# Interface replacements in an antibody Fv against an Anoxybacillus XRE family regulator

The starting design is an antibody Fv modelled against a charged, largely helical surface of an XRE family transcriptional regulator from Anoxybacillus. Residues are numbered sequentially along each chain, not by an antibody scheme.

Target: MKGVVNVNDIKAIISERIKQRLKQLNLKQKDLVEQTGQSKSTINKIVNGTVTPRVDLLIPISRVLDVSIDWLVANEKEVEHGGKMEEEIINMLRQVDEKKKVRIYFIILYILVLLNDKKK

Starting design: VH: EVQLVQSGAEVKKPGESLKISCKGSGYTFILTAIGWVRQMPGKGLEWMGIIYPRVSTTRYSPSFQGQVTISADKSITTAYLQWSSLKASDTAMYYCARRYKPSGIYAFDLWGQGTLVTVSS VL: DIVMTQTPLSSPVTLGQPASISCRSSQSLLDDEGDTYLSWLQQRPGQPPRLLIYEVSNRFSGVPDRFSGSGAGTDFTLKISRVEAEDVGVYYCMQNSYEPPTFGGGTKVEIK

Predicted structure:
Amino acid sequence: MKGVVNVNDIKAIISERIKQRLKQLNLKQKDLVEQTGQSKSTINKIVNGTVTPRVDLLIPISRVLDVSIDWLVANEKEVEHGGKMEEEIINMLRQVDEKKKVRIYFIILYILVLLNDKKK
Amino acid sequence: EVQLVQSGAEVKKPGESLKISCKGSGYTFILTAIGWVRQMPGKGLEWMGIIYPRVSTTRYSPSFQGQVTISADKSITTAYLQWSSLKASDTAMYYCARRYKPSGIYAFDLWGQGTLVTVSS
Amino acid sequence: DIVMTQTPLSSPVTLGQPASISCRSSQSLLDDEGDTYLSWLQQRPGQPPRLLIYEVSNRFSGVPDRFSGSGAGTDFTLKISRVEAEDVGVYYCMQNSYEPPTFGGGTKVEIK
């Protein structure tokens, strides 16, 4: 049986996801303090899962970590990413005609193949 | 290759406005912070403030809060330092410097060449 | 604000001899996450500052091994084991452990 995170303990879910993104981005709590303008005590409590952050605190944290608020409060098994970069790419694609979209699609596929074929 | 290039020297009169620039190239701009440092003639270094371009958060030294505006334009990888009304005491060399945390270095590891601002009657 | 006090203000040194620069902070630079963000900068005459040492003791890329940093808490030291002509300039300590970041007043190293 899969380990079930207690969804009623939302502060633990948020804490785990914040820690995950800090590690992925090579950031510390200090970076959250500096870039959100929130106190060290507030950030420490949120990151360690001892308080449930208000929505007005989640917004700036989500921006620093480049994730959606939905991602911060959702299960890790969700594949969703609400990153600004992906959204910007989608908006740019909506402004080109279908022939150009097809060309762009194959260019992206080629780039992804090259990136996966990398050697040390 | 990796560099911060600042706008050229400025000669201004008191009361004029000024916006100087710092363009980063050769690295991922949105993962950096850009700080501004003042060096008055013959004096040491003073931290003025910093901007985090990805989130548009700006933080100022208490000594410079309300005296200058720090901003950035991500699309051209450029940070700015701006005065609405220059004073003679603003005569100084101004440096931009980056902090690029993904390198594992929490320090200002790259500095621009400096912009000399001279404010005189 | 954390005050950074450097000594000496001027360090005339015979070529090839060691130099030692002290930096003291008004409070401990050890932060809540166990890190100490004390760096050393060099400013050669007419040039911008450049990073020498970060996090107390780590040499930045391209910095000769004659430069070393040490210290903890409130007391930090930059040493140049054998001063060369190119080492002439002003050296600054800088702390990033607490906002606002602050610099020491500088130490001028010159050849006598």
């Amino acid at each position: 049986m899969k380990g079930v995170v207690n969804v009623n303990d939302i502060k633990a879910i948020i804490s785990e996801r914040i820690k995950q993104r800090l590690k992925q981005l090579n950031l510390k709590q200090k970076d959250l303090v500096e870039q959100t303008g929130q106190s060290k005590s507030t950030i420490n409590k949120i990151v360690n899962g001892t308080v449930t952050p208000r929505v007005d605190l989640l917004i700036p944290i989500s921006r620093v970590l480049d994730v959606s608020i939905d991602w911060l409060v959702a299960n890790e098994k969700e594949v969703e990413h609400g990153g600004k970069m992906e959204e910007e790419i989608i908006n740019m694609l909506r402004q080109v005609d279908e022939k150009k979209k097809v060309r762009i699609y194959f260019i992206i596929l080629y780039i992804l193949v090259l990136l996966n074929d990398k050697k040390k | 290759e990796v560099q911060l290039v600042q706008s050229g020297a400025e000669v201004k009169k008191p009361g004029e406005s000024l916006k100087i620039s710092c363009k980063g190239s050769g690295y991922t701009f949105i993962l950096t912070a850009i700080g501004w440092v003042r060096q008055m003639p013959g004096k040491g270094l003073e931290w003025m403030g910093i901007i985090y371009p990805r989130v548009s958060t700006t933080r100022y030294s208490p000594s410079f809060q309300g005296q200058v505006t720090i901003s950035a334009d991500k699309s051209i990888t450029t940070a700015y330092l701006q005065w609405s009304s220059l004073k003679a005491s603003d005569t100084a060399m101004y440096y931009c410097a980056r902090r690029y945390k993904p390198s594992g270095i929490y320090a200002f590891d790259l500095w621009g060449q400096g912009t000399l601002v001279t404010v005189s009657s | 604000d954390i005050v950074m006090t450097q000594t000496p203000l001027s360090s005339p040194v015979t070529l090839g001899q060691p130099a030692s620069i002290s930096c003291r902070s008004s409070q401990s630079l050890l932060d809540d996450e166990g890190d100490t963000y004390l760096s050393w900068l060099q400013q050669r005459p007419g040039q911008p500052p450049r990073l020498l040492i970060y996090e107390v003791s780590n040499r930045f890329s391209g910095v000769p091994d004659r430069f070393s940093g040490s210290g903890a808490g409130t007391d930090f030291t930059l040493k140049i084991s054998r001063v060369e002509a190119e080492d002439v300039g002003v050296y600054y300590c800088m702390q990033n452990s607490y906002e606002p970041p602050t610099f020491g007043g500088g130490t001028k190293v010159e050849i006598k």

Heavy Tyr52 and Tyr106 hydrogen-bond to target Glu34, which also forms a salt bridge with heavy Arg99. Heavy Thr57 meets target Gln35, while heavy Arg54 and Val55 reach target Arg63 and Val64. The light chain sets Asp32, Glu33 and Asp35 against a basic patch formed by target Lys28, Lys30 and Lys40.

All structures and binding outcomes here are computational estimates, and none has been measured.

## 1. Light E33N

Light E33N is predicted to be very harmful relative to the starting design, which remains the running best. The original glutamate lies against target Lys28 and Gln29 and hydrogen-bonds to the backbone of Gln29 and Lys30. With asparagine, no reliable pose emerges, perhaps because a shorter, neutral side chain holds this backbone less well.

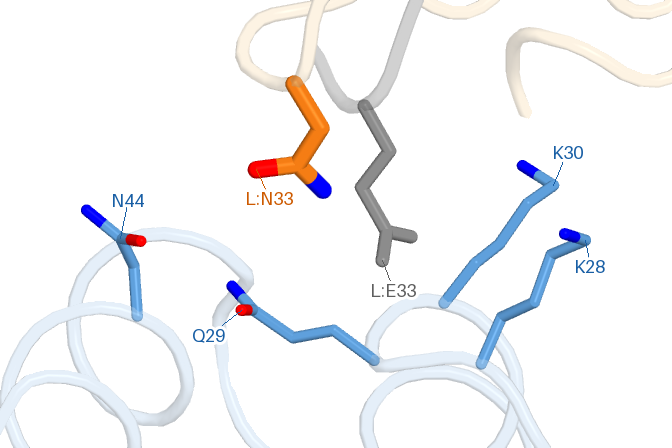
Light E33N beside target Lys28, Gln29 and Lys30, with the old side chain in gray, the new one in orange and target residues in blue. Only one of the repeated predictions is pictured each time, with dashes for its possible hydrogen bonds; a bond that most other predictions lack is treated as absent in the text.

## 2. Light Y98E + E99Y

Light Y98E + E99Y leaves computed binding about level and is not kept. Light Glu98 forms a salt bridge with target Lys40, which the tyrosine only grazed, and light Tyr99 removes a negative charge near target Glu34. Both changes look electrostatically sensible, so the contacts do not explain the lack of gain.

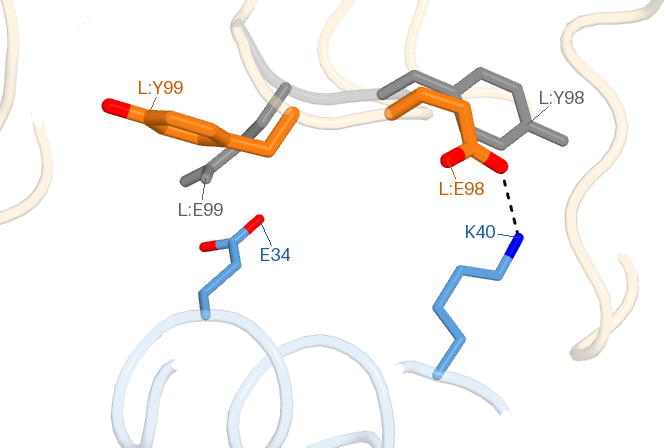
Light Y98E + E99Y with target Glu34 and Lys40.

## 3. Heavy V55Q + light E33K

Computed binding goes down sharply with heavy V55Q + light E33K, and the pair is dropped. The Fv cannot be placed with confidence. Lysine plausibly repels target Lys28 and Lys30, although putting a polar group where heavy Val55 rested on target Arg63 and Val64 may also contribute.

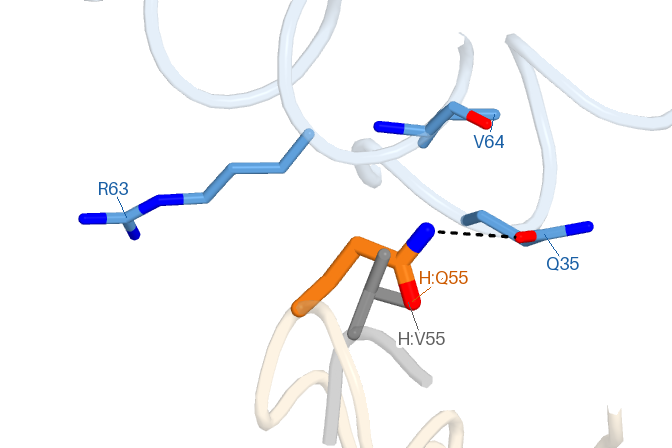
Heavy V55Q near target Gln35, Arg63 and Val64.

## 4. Heavy T57H + light E33Q

Heavy T57H + light E33Q is strongly disfavored by the calculation and is set aside. The pose is again uncertain. Histidine may fit poorly where heavy Thr57 bonded to the backbone of target Gln35. Glutamine preserves the length of light Glu33, hinting that its charge matters, but the two effects cannot be separated.

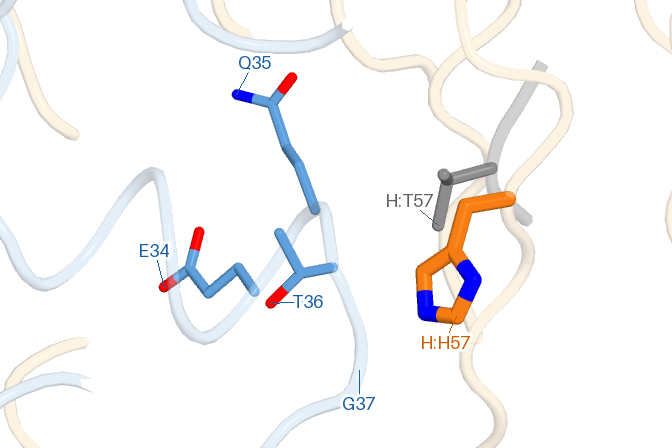
Heavy T57H beside target Glu34 through Gly37.

## 5. Heavy R59K + light S97D

Heavy R59K + light S97D is computed to be unfavorable, so the running best stands. Beforehand, heavy Arg59 leans on target Glu34 and the backbone of light Ser97 bonds to target Lys30. The new model is too uncertain to show which interaction suffers.

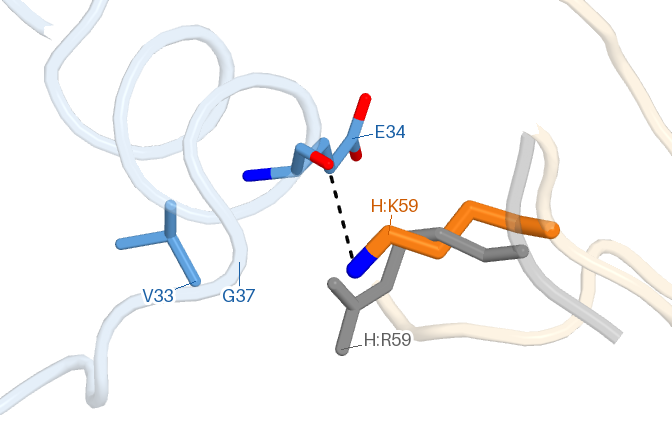
Heavy R59K with target Val33, Glu34 and Gly37.

## 6. Heavy R99H + light D35I

Heavy R99H + light D35I is predicted to be harmless but no improvement, and is not adopted. The salt bridges from these positions to target Glu34 and Lys28 disappear, along with some neighboring contacts. Light Ile35 still touches target Lys28, and heavy Tyr106 shifts its hydrogen bond from target Glu34 to Asp31, which may compensate.

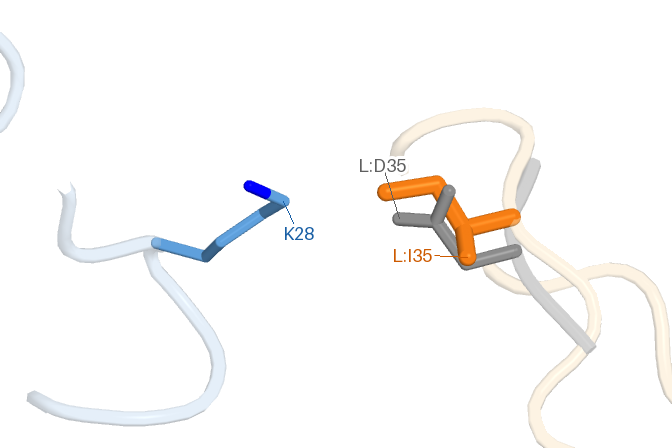
Light D35I beside target Lys28.

## 7. Heavy R54Q + G104A

With heavy R54Q + G104A, computed binding is essentially unchanged, and the starting design stays. Heavy Gln54 gives up the arginine's hydrogen bonds to the backbone of target Arg63 and Val64, while heavy Ala104 gains contact with target Asn26. Either the effects cancel or neither matters much.

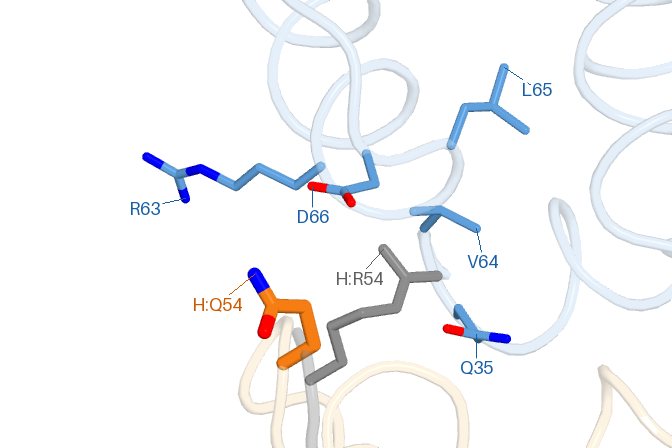
Heavy R54Q near target Arg63, Val64 and Asp66.

## 8. Heavy R59H + Y106K

Heavy R59H + Y106K is computed to be highly unfavorable and is discarded. Both original residues contact target Glu34, and the tyrosine also lies against target Lys30. No dependable pose results. Exchanging an aromatic ring for a positive charge beside that lysine is a possible cause, though the histidine may share responsibility.

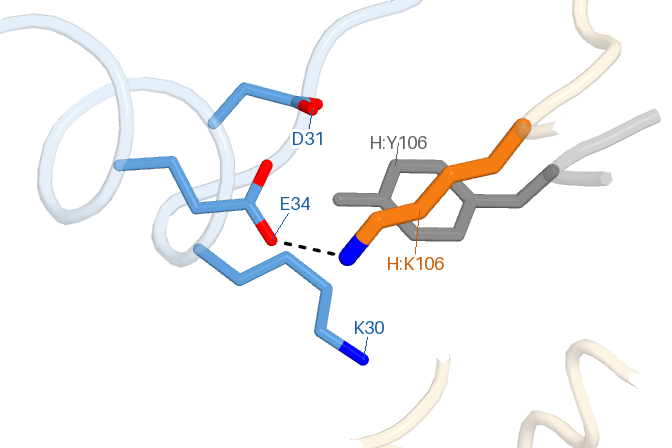
Heavy Y106K with target Lys30, Asp31 and Glu34.

## 9. Heavy Y100N + P102R

Computed binding goes up with heavy Y100N + P102R, which becomes the running best. Where proline only brushed the surface, heavy Arg102 rests on target Leu25, bonds through its backbone to target Asn26 and reaches the backbone of target Val64 with a hydrogen bond. Heavy position 100 makes no persistent contact in either form. Arginine is therefore the likelier contributor, but asparagine could influence the loop's shape.

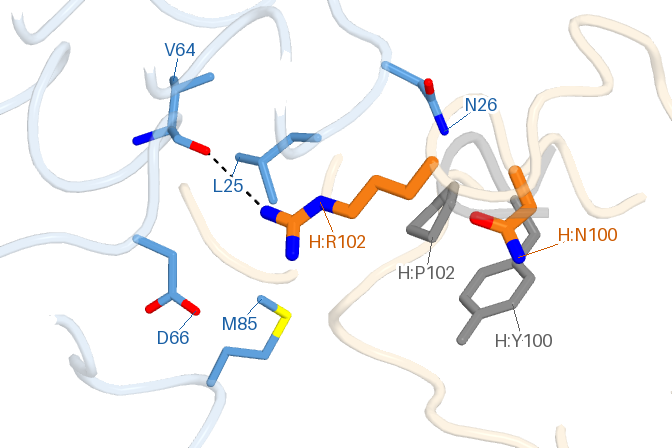
Heavy Y100N + P102R near target Leu25, Asn26 and Val64, with the old binder superposed on the new pose.

## 10. Heavy K101R

Heavy K101R is predicted to be helpful and joins the running best. Arginine retains the lysine's contact with target Leu27 and its salt bridge to target Asp31, and now also packs against that aspartate. Its broad, flat guanidinium group probably fills the site better at the same charge. Meanwhile, heavy Arg54 trades its salt bridge to target Asp66 for contact with target Val64.

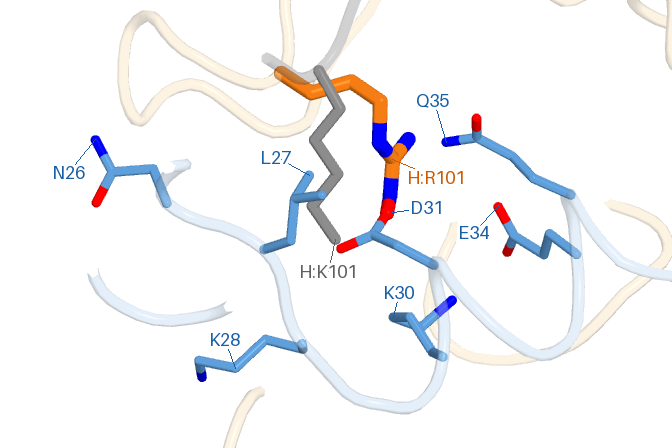
Heavy K101R among target Leu27, Asp31 and Glu34.

## 11. Heavy R102P + light D31S

The calculation disfavors heavy R102P + light D31S, and neither is retained. Proline, which has no backbone amide hydrogen, loses the bond to target Asn26. Light Asp31 had only marginal contact with target Lys30, and serine has no lasting contact. This supports a role for heavy Arg102 without isolating it.

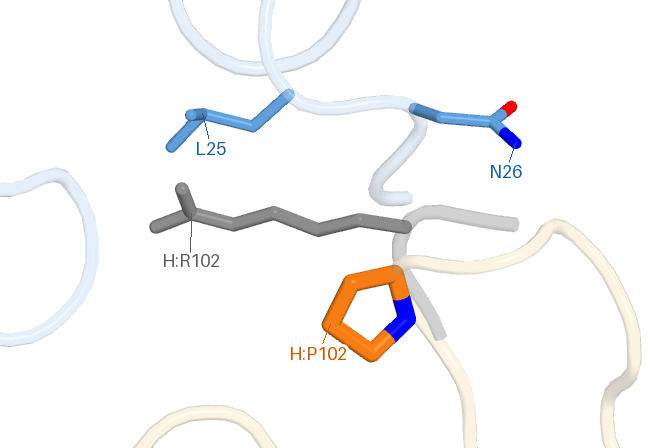
Heavy R102P beside target Leu25 and Asn26.

## 12. Heavy Y52N + R101K

Heavy Y52N + R101K sends computed binding steeply down and is rejected. Heavy Asn52 still contacts target Glu34 and Gln35, but heavy Lys101 loses target Leu27 and the salt bridge to target Asp31. Hydrogen bonds from heavy Arg102 and Tyr106 also vanish, suggesting that the smaller side chains together loosen the surrounding interface.

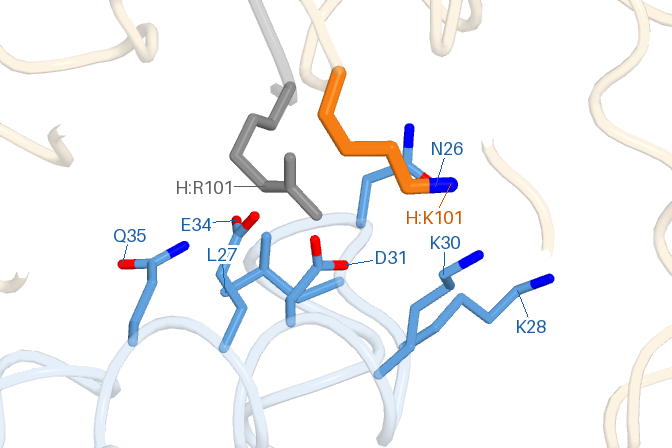
Heavy R101K with target Leu27, Asp31 and Glu34.

## 13. Heavy Y52N + light S97V

Heavy Y52N + light S97V is predicted to be severely harmful, leaving the running best unchanged. The model finds no convincing placement. Light Ser97 scarcely contacts target Lys30 beforehand, so suspicion falls on removing the heavy Tyr52 ring from target Glu34 and Gln35, although valine could disturb the light-chain loop.

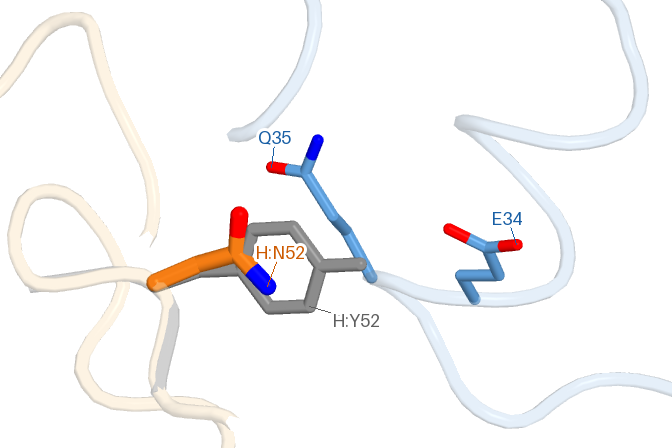
Heavy Y52N beside target Glu34 and Gln35, with the variant superposed on the earlier design's pose.

## 14. Heavy Y52S + light D32Q

Heavy Y52S + light D32Q is computed to be very unfavorable and is not carried forward. It removes both the aromatic ring and the charge that pairs with target Lys40, and the pose becomes unreliable. Every design replacing heavy Tyr52 fares much worse, though always alongside another replacement.

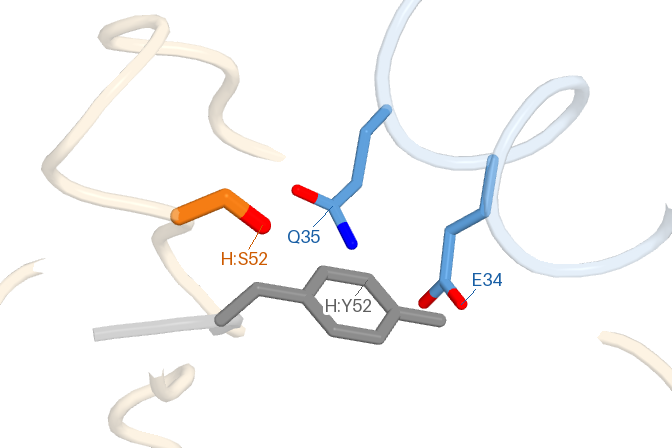
Heavy Y52S with target Glu34 and Gln35.

## 15. Heavy V55L + R101K

Computed binding goes down with heavy V55L + R101K, so the running best holds. Heavy Leu55 touches target Pro60 and Arg63 instead of Arg63 and Val64, and light Tyr37 loses target Lys30. Heavy Lys101 keeps the arginine's contacts here. The decline agrees with the preference for arginine in design 10, but the larger leucine may add to it.

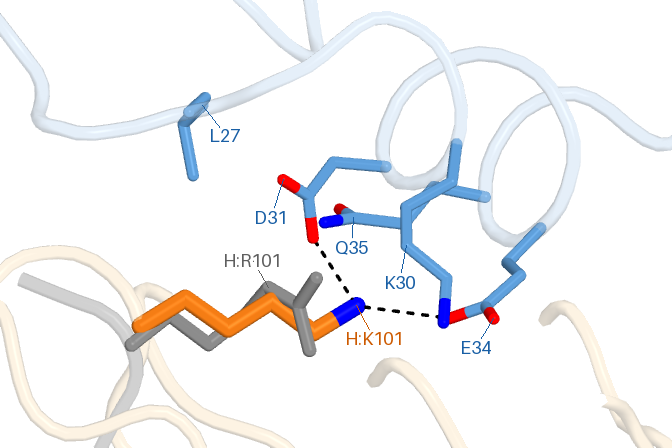
Heavy R101K near target Leu27, Lys30 and Asp31.

## 16. Heavy R59K

On its own, heavy R59K is disfavored by the calculation and is left out. Like arginine, lysine lies against target Glu34 and bonds to its backbone, so the local contacts do not explain the result. Elsewhere, heavy Arg102 loses its backbone bond to target Asn26.

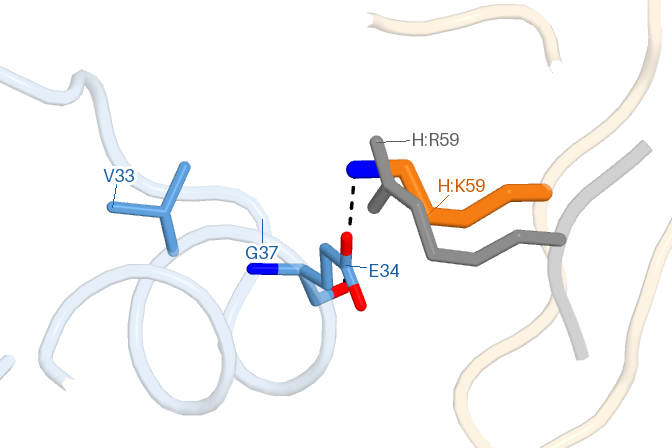
Heavy R59K beside target Val33, Glu34 and Gly37.

## 17. Heavy L31D + Y106F

Heavy L31D + Y106F is computed to be favorable and becomes the running best. Heavy Phe106 stays against target Lys30 while giving up the hydrogen bond to target Glu34, suggesting that the ring matters more than the hydroxyl. Heavy position 31 has no consistent target contact before or after. Heavy Arg54 moves from the target backbone to a salt bridge with target Asp66, and heavy Arg101 adds contact with target Asn26. Neither replacement can be credited alone.

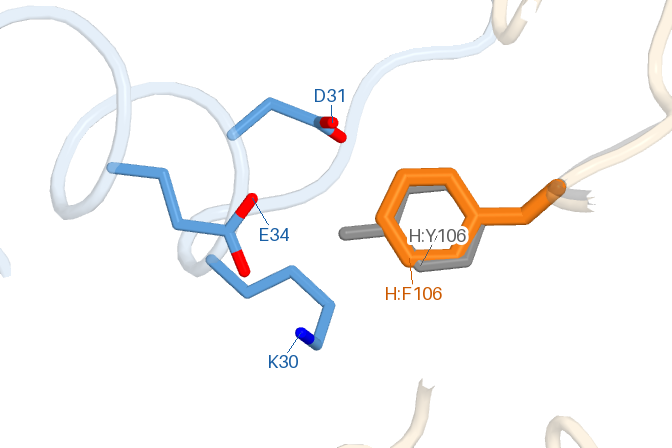
Heavy Y106F near target Lys30, Asp31 and Glu34, with the old binder superposed on the new pose.

## The resulting design and what the predictions favor

Design 17 is the overall best, with a confidently modelled interface and far better predicted binding than the start. It carries heavy L31D + Y100N + K101R + P102R + Y106F and an unchanged light chain.

Final design: VH: EVQLVQSGAEVKKPGESLKISCKGSGYTFIDTAIGWVRQMPGKGLEWMGIIYPRVSTTRYSPSFQGQVTISADKSITTAYLQWSSLKASDTAMYYCARRNRRSGIFAFDLWGQGTLVTVSS VL: DIVMTQTPLSSPVTLGQPASISCRSSQSLLDDEGDTYLSWLQQRPGQPPRLLIYEVSNRFSGVPDRFSGSGAGTDFTLKISRVEAEDVGVYYCMQNSYEPPTFGGGTKVEIK

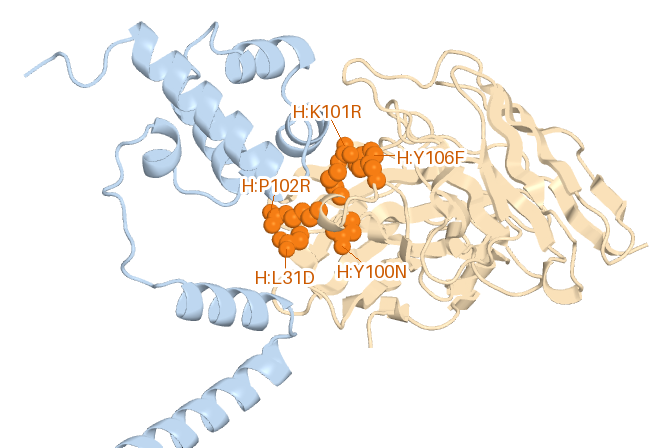
The whole final complex, with the target in pale blue, the binder in pale orange and side chains that differ from the start as orange spheres.

The predictions favor glutamate at light position 33, facing the backbone of target Gln29 and Lys30. Around target Glu34 and Gln35, they favor arginine over lysine at heavy 59 and, judging from paired replacements, tyrosine at heavy 52. In the third heavy-chain loop, arginine is preferred at position 101 against target Asp31. Paired replacements also support arginine at heavy 102, beside target Leu25 and Asn26, and an aromatic ring at heavy 106, against target Lys30.

Salt bridges alone are a poor guide: those of heavy Arg99 and light Asp35 can be lost together at little computed cost, and the design adding one at light 98 gains nothing. The predictions argue chiefly against a neutral or positive residue at light 33, a small polar residue at heavy 52, and lysine at heavy 59 or 101. With less certainty, they also disfavor proline at heavy 102 and lysine at heavy 106.